# An antibody Fv against an Anoxybacillus DUF2922 protein

An asparagine in a loop just past a helix marks this site on the DUF2922 domain-containing protein from Anoxybacillus. Hydrophobic side chains run beside it, with charged residues nearby. All structures and binding effects described here are computed predictions rather than measurements.

Target sequence: MKTLELQFVNEEGKTVRLSVDAPRDDVTQIQVANVMDVIIAANVFPSSGGDLMGKKGARLIDTTVTEWTFM

Starting Fv: VH: QVQLVQSGAEVKKPGSSVKVSCKASGGDIDDLVLSWVRQAPGQGLEYLGEVYPAIFMANYNKKFKGRVTITADKSTSTAYMELSSLRSEDTAVYYCARLSLDKRTRDKNLDYWGQGTMVTVSS VL: DVVMTQSPLSLPVTLGQPASISCRSSQSLVDSYGDNQLNWFQQRPGQSPRRLIYKASNRASGVPDRFSGSGSGTDFTLKISRVEAEDVGVYYCMQTYQGPYTFGQGTKLEIK

Backbone model:
Amino acid sequence: MKTLELQFVNEEGKTVRLSVDAPRDDVTQIQVANVMDVIIAANVFPSSGGDLMGKKGARLIDTTVTEWTFM
Amino acid sequence: QVQLVQSGAEVKKPGSSVKVSCKASGGDIDDLVLSWVRQAPGQGLEYLGEVYPAIFMANYNKKFKGRVTITADKSTSTAYMELSSLRSEDTAVYYCARLSLDKRTRDKNLDYWGQGTMVTVSS
Amino acid sequence: DVVMTQSPLSLPVTLGQPASISCRSSQSLVDSYGDNQLNWFQQRPGQSPRRLIYKASNRASGVPDRFSGSGSGTDFTLKISRVEAEDVGVYYCMQTYQGPYTFGQGTKLEIK
């Protein structure tokens, strides 16, 4: 299962994380960086520490779960 | 220049869903941010949310969260807005518009609008 | 949410005379760069909205110079120096300071 995590810095210097489930397989670093700039400019995501001010980073997280149930 | 062409009018029953399309031409949809705005008959404008097609991300006005799904398809250069659990007060013209975000001018505006799609919810 | 309040809601105007529309926000629209994130739109009868003004005072491309915007913080004004027949329609202010973006109720401009 893939998740794209976007990491921003708000006005208080705190990290704000926005996650995208099932991101595009072909997403590039340049596209991610550009969209993060757009998200900052749009200012449509609330943050308790003020507006989003900058990009900190991004992660593409791929999780595999193996589960056993004993009942 | 970007042009936005929307799907045709729809008549729906309460409790059903509607999916309105917005085809973008004159540019790569991945370079766009596409917003959805509605206008009930004789009423003002109401912002529903937007999609960031490059990363399949959408953001919603919390008033509509849980009923609205906004998506995009790069292969057809089309954005979609789906509204579920329809009620009579959802009767409106639904617009898609480009959210213009110019870094140099710091312009932040809805600069190109689709022609609108009338959705009528009647019992 | 930021509440946008327009006045008047109905504006009958004689051709060739000025018109003035007020928009007030429930909080300051000044962003961290010092810009007022307030926009004006025109919606002619039967048409989609058309942008007129961005950042309170900047005319969009193709907008006649008889349209001007002013104001800062919470109080904004759209002016038409000489109203023409083609100016009939509904005018909206919209804030893009923070999500969700919100609109005023609209001002219907009519020729009397």

Numbering is sequential along each chain. Binder residues are labelled VH or VL, and unlabelled residues belong to the target.

## CDR-L3 and the Asn43 loop

What does VL Y97R, in CDR-L3, do to the starting design?

Prediction: This change is expected to help, and it gives the current lead. The backbone hydrogen bond to Asn43 survives, while arginine adds a salt bridge to Asp51 that neutral tyrosine cannot make. VL Ser32 also gains a hydrogen bond to Asp51. Better pairing with this acidic loop residue probably explains the gain.

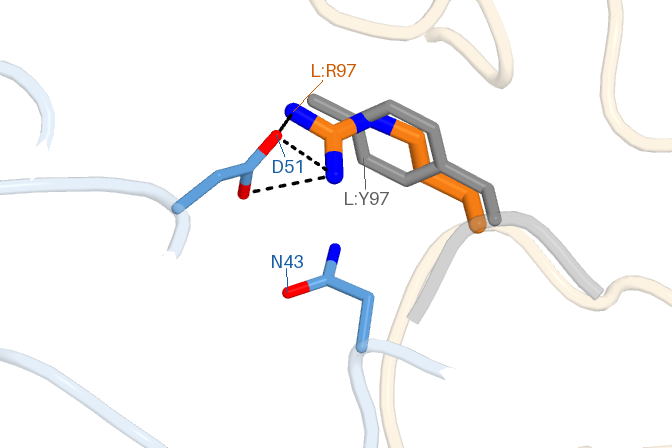
VL Y97R beside Asn43 and Asp51, with the old side chain gray, the new one orange and target residues blue. Each close-up shows one of several predicted models, with close polar atoms joined by dashes; the text counts only contacts that most of the models share.

How does arginine fare further along the same loop, as VL Y101R?

Prediction: It is expected to hurt, so tyrosine stays. Both side chains hydrogen-bond to the Ala42 backbone, but only tyrosine rests against Val44. In addition, VH Leu101 loses its packing with Ala41 and Ala42, and VH Lys108 trades a hydrogen bond to Ala42 for contact with Ala41. An aromatic ring seems to suit this hydrophobic spot better than a flexible, charged chain.

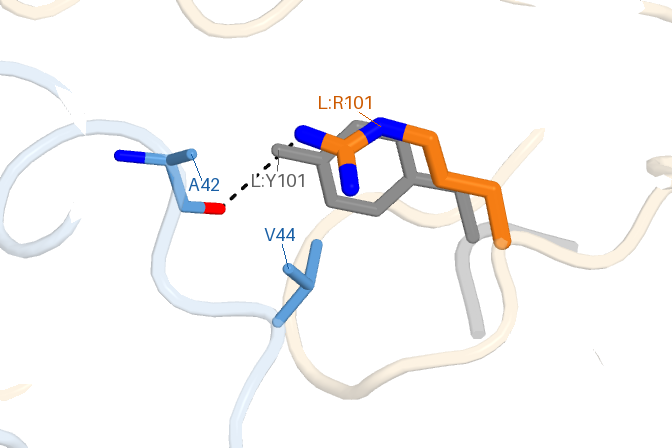
VL Y101R with the target's Ala42 and Val44.

## The helix end and the loop beyond it

What follows from VH L101W, which enlarges a CDR-H3 side chain?

Prediction: Binding is expected to stay about the same, and leucine is kept. Leucine spans Val38, Ala41 and Ala42 on the helix, whereas tryptophan meets only Ala41. Meanwhile VH Val33 replaces VH Tyr52 against Val38, and VH Lys108 settles against Ala41. The packing appears to be redistributed without net benefit.

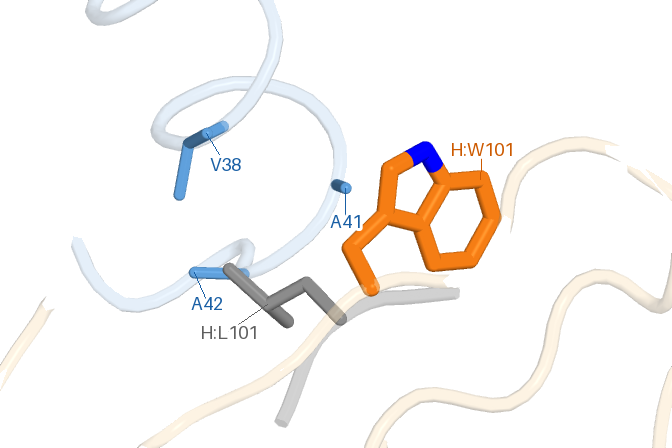
VH L101W beside Val38, Ala41 and Ala42.

What happens when VH N59G removes a side chain from CDR-H2?

Prediction: Little difference is expected, so the current lead stands. Asparagine lies against Phe45, which glycine hardly reaches. VH Met57 also loses contact with Ile39, but VH Glu50 gains contact with Val44, which may compensate.

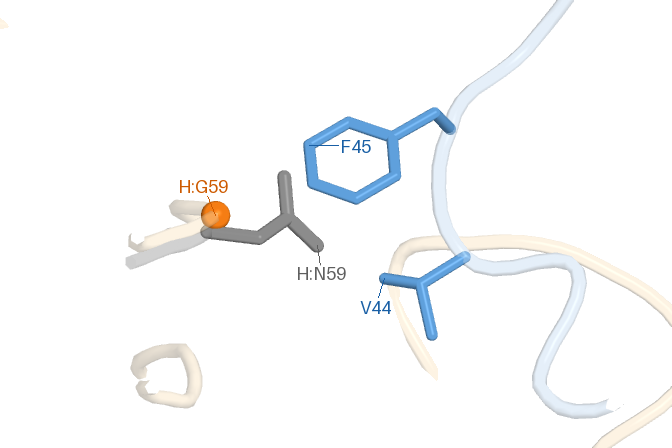
VH N59G near Val44 and Phe45.

Does shortening a CDR-L3 side chain with VL Q98A matter?

Prediction: The step is expected to be neutral and is not carried forward. Glutamine and alanine both merely brush Asn43, so there is apparently little interaction to lose.

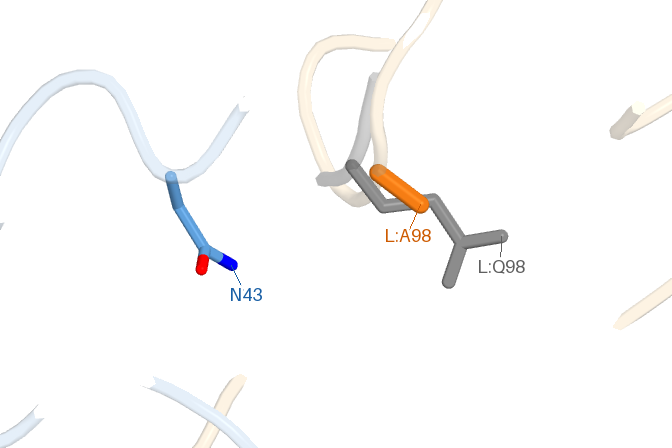
VL Q98A next to Asn43.

## CDR-H2 and the Arg24 loop

What comes of exchanging a ring for a charge with VH F56R?

Prediction: The exchange is expected to help and joins the current lead. Like phenylalanine, arginine lies along Arg24, and it also donates a hydrogen bond to the Ala22 backbone. The backbone of VH Ala54 loses its bond to Arg24. Either the new bond or a more polar side chain beside this loop could account for the gain.

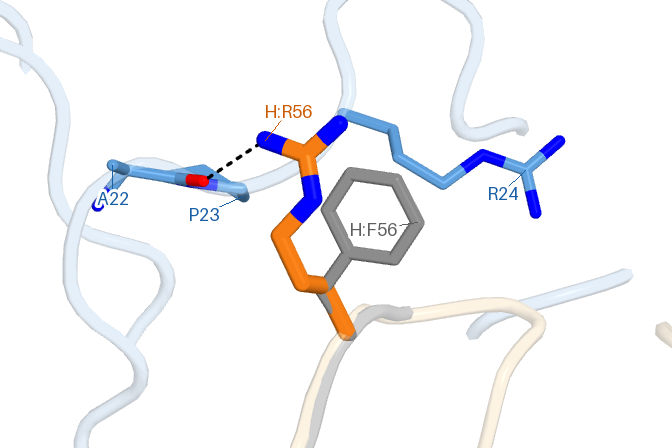
VH F56R beside Ala22, Pro23 and Arg24.

How does the much smaller serine of VH R56S compare?

Prediction: It is expected to do about as well, and arginine remains. Serine gives up the Ala22 bond and only grazes Val20 and Arg24. That bond therefore looks dispensable, and the preceding gain may owe more to removing phenylalanine from a polar setting.

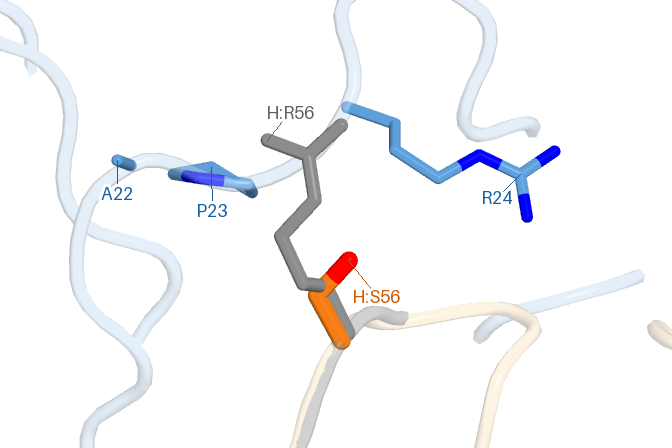
VH R56S with Ala22, Pro23 and Arg24.

## The CDR3 loops along Ala41 to Phe45

What is the effect of adding a side chain to CDR-L3 with VL G99L?

Prediction: This is expected to hurt badly, and glycine is retained. Glycine forms a backbone-to-backbone hydrogen bond with Asn43, which leucine exchanges for packing against Val44 and Phe45. The disturbance spreads: VH Met57 leaves Phe45, VH Lys103 loses its salt bridge to Asp37, and VH Lys108 loses its bond to Ala41. New contacts elsewhere, including a bond from VH Lys108 to the Asn43 backbone, do not make up for this. Glycine probably permits a close approach that leucine obstructs.

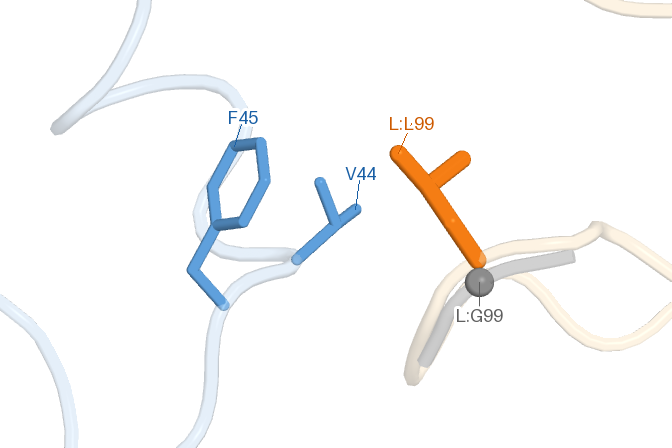
VL G99L near Val44 and Phe45, with the old binder overlaid on the new pose.

What does VH K108I, which makes a charged CDR-H3 position hydrophobic, do?

Prediction: Isoleucine is expected to help, so it enters the current lead. Lysine both touches Ala41 and Ala42 and hydrogen-bonds to their backbones, while isoleucine keeps only the packing. A nonpolar side chain plausibly suits these alanines because it avoids the cost of partly burying a charge.

Neighbouring shifts may contribute too. VH Val33 takes over Val38 from VH Tyr52 and VH Ala54 meets Gln31, while VH Leu101 leaves Ala42 and VL Ser32 loses a hydrogen bond to Glu11.

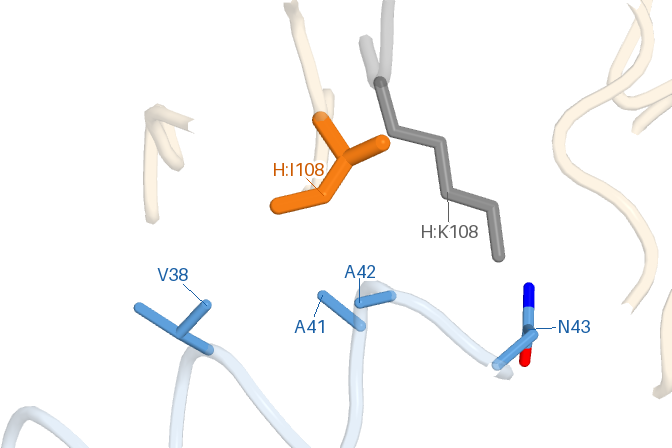
VH K108I among Val38, Ala41, Ala42 and Asn43.

## The arginines of CDR-H2 and CDR-H3

With VH Ile108 in place, how does VH R56S fare?

Prediction: Again no real shift is expected, and arginine stays. Serine loses the Ala22 backbone bond but still contacts Arg24, and it removes a positive charge that now sits close to that target arginine. The lost bond and the relieved repulsion may roughly cancel.

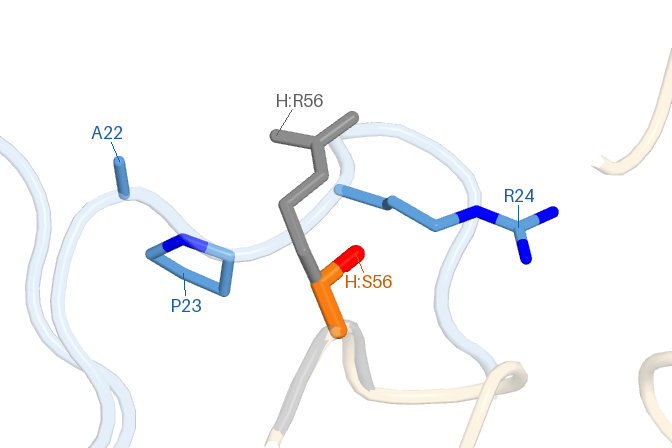
VH R56S in the VH Ile108 background, beside Ala22, Pro23 and Arg24.

What about the same substitution in CDR-H3, VH R106S?

Prediction: It is expected neither to help nor to hurt, leaving the current lead as it is. Arginine only skims Ile40 and Ala41, and serine makes no lasting contact with the target. The position appears peripheral.

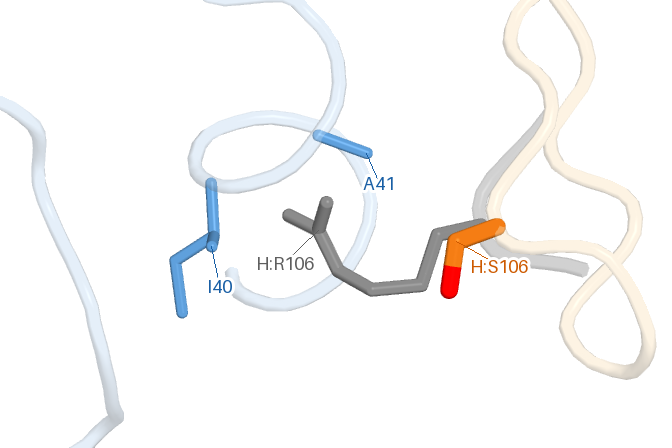
VH R106S near Ile40 and Ala41.

## Around Asn43 and the helix

Does a longer polar side chain in CDR-L3, VL T96Q, alter binding?

Prediction: Modelled binding is essentially unchanged, so threonine is kept. Either residue hydrogen-bonds to Asn43 through its own backbone, which likely explains why the side chain makes so little difference.

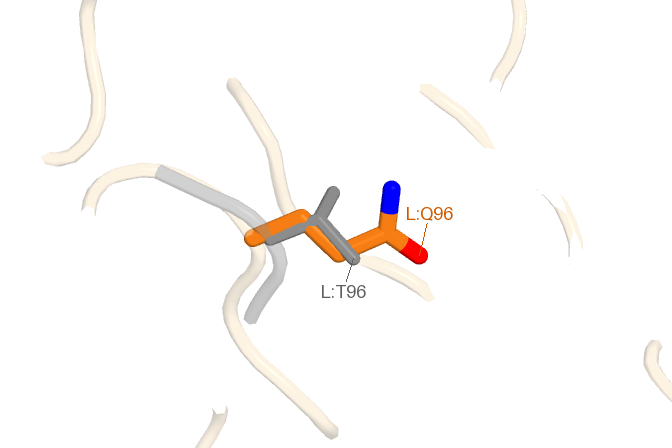
VL T96Q, with no target residue close enough to be drawn.

What results from trimming a CDR-H3 side chain with VH L99V?

Prediction: The expected effect is negligible, and the change is set aside. Leucine has only glancing contact with Val38 and Ala42, and valine with Val38 alone. Neither seems to supply much packing against the helix.

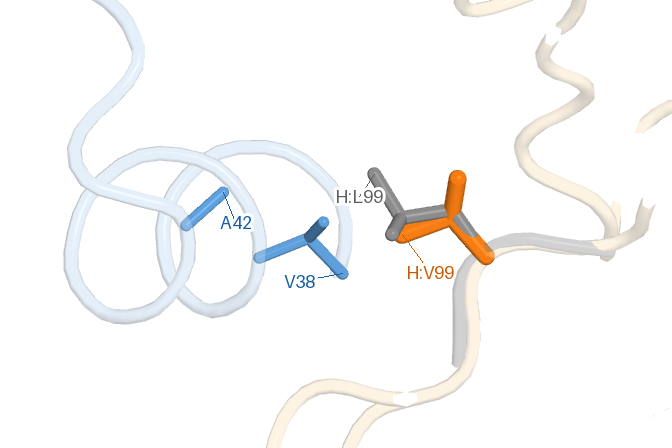
VH L99V beside Val38 and Ala42.

How does an aromatic ring fare in CDR-L3, as VL Q98Y?

Prediction: The variant is expected to match the current lead, which keeps glutamine. Tyrosine, too, scarcely reaches Asn43. Nearby, VL Ser32 gains a hydrogen bond to Glu11 but loses its packing with Glu11 and Asp51 and its backbone bond to Asp51. Together with the alanine result, this suggests that VL position 98 tolerates a range of sizes.

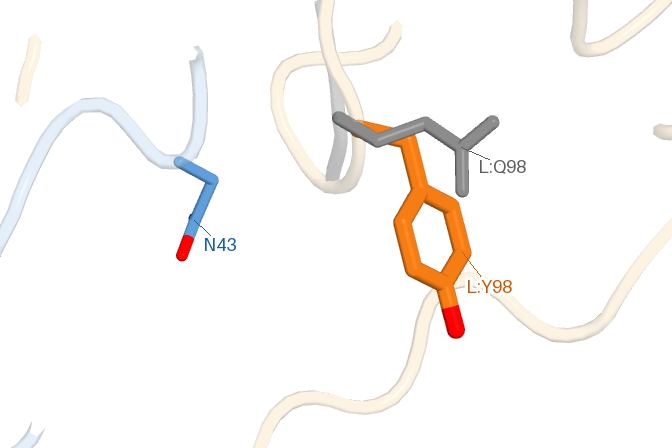
VL Q98Y next to Asn43.

## CDR-L1 and the acidic loops

What does the added methyl group of VL S32T do?

Prediction: Binding is expected to hold steady, and serine remains. Threonine preserves the packing with Glu11, Asp51 and Met53 but lacks serine's hydrogen bonds to Asp51. A backbone bond to Asn43 also passes from VL Thr96 to VL Arg97. The contacts do not explain why losing the Asp51 bonds costs so little.

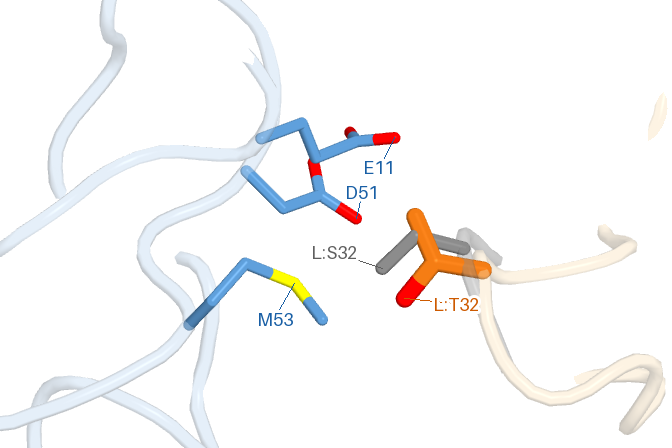
VL S32T with Glu11, Asp51 and Met53.

## The whole interface

The best design overall carries VL Y97R, VH F56R and VH K108I. It is predicted to bind far better than the start, with a confidently modelled interface.

Final Fv: VH: QVQLVQSGAEVKKPGSSVKVSCKASGGDIDDLVLSWVRQAPGQGLEYLGEVYPAIRMANYNKKFKGRVTITADKSTSTAYMELSSLRSEDTAVYYCARLSLDKRTRDINLDYWGQGTMVTVSS VL: DVVMTQSPLSLPVTLGQPASISCRSSQSLVDSYGDNQLNWFQQRPGQSPRRLIYKASNRASGVPDRFSGSGSGTDFTLKISRVEAEDVGVYYCMQTRQGPYTFGQGTKLEIK

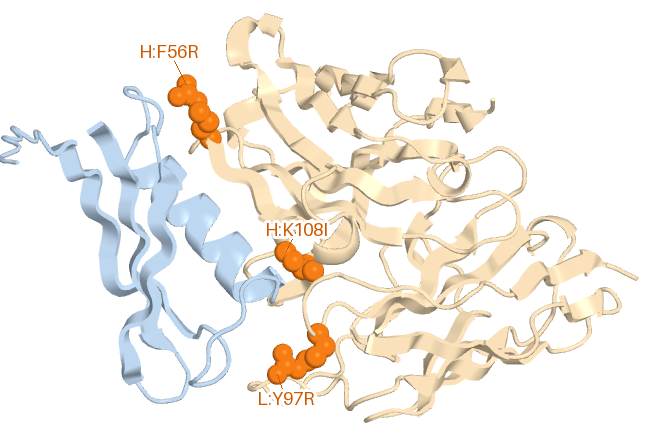
The final complex, with the target pale blue, the binder pale orange and the side chains that differ from the start as orange spheres.

The predictions favor a hydrophobic centre. VH Val33, VH Tyr52, VH Ile55 and VH Met57 cover Val35, Val38 and Ile39, although no step varies them. VH Leu101 and VH Ile108 cover the helix end, where isoleucine is preferred to lysine at VH position 108.

In CDR-L3, they favor glycine at VL position 99 for the backbone bond to Asn43, tyrosine at VL position 101 against Val44, and arginine at VL position 97 opposite Asp51. Beside Arg24, VH position 56 does best with a polar residue, long or short. Salt bridges from VH Asp30 to Arg24 and from VH Lys103 to Asp37 flank the centre.

The changes to avoid, by these predictions, are bulk at VL Gly99 and a charged chain in place of the VL Tyr101 ring. Resizing side chains that only skim the target is expected to achieve little.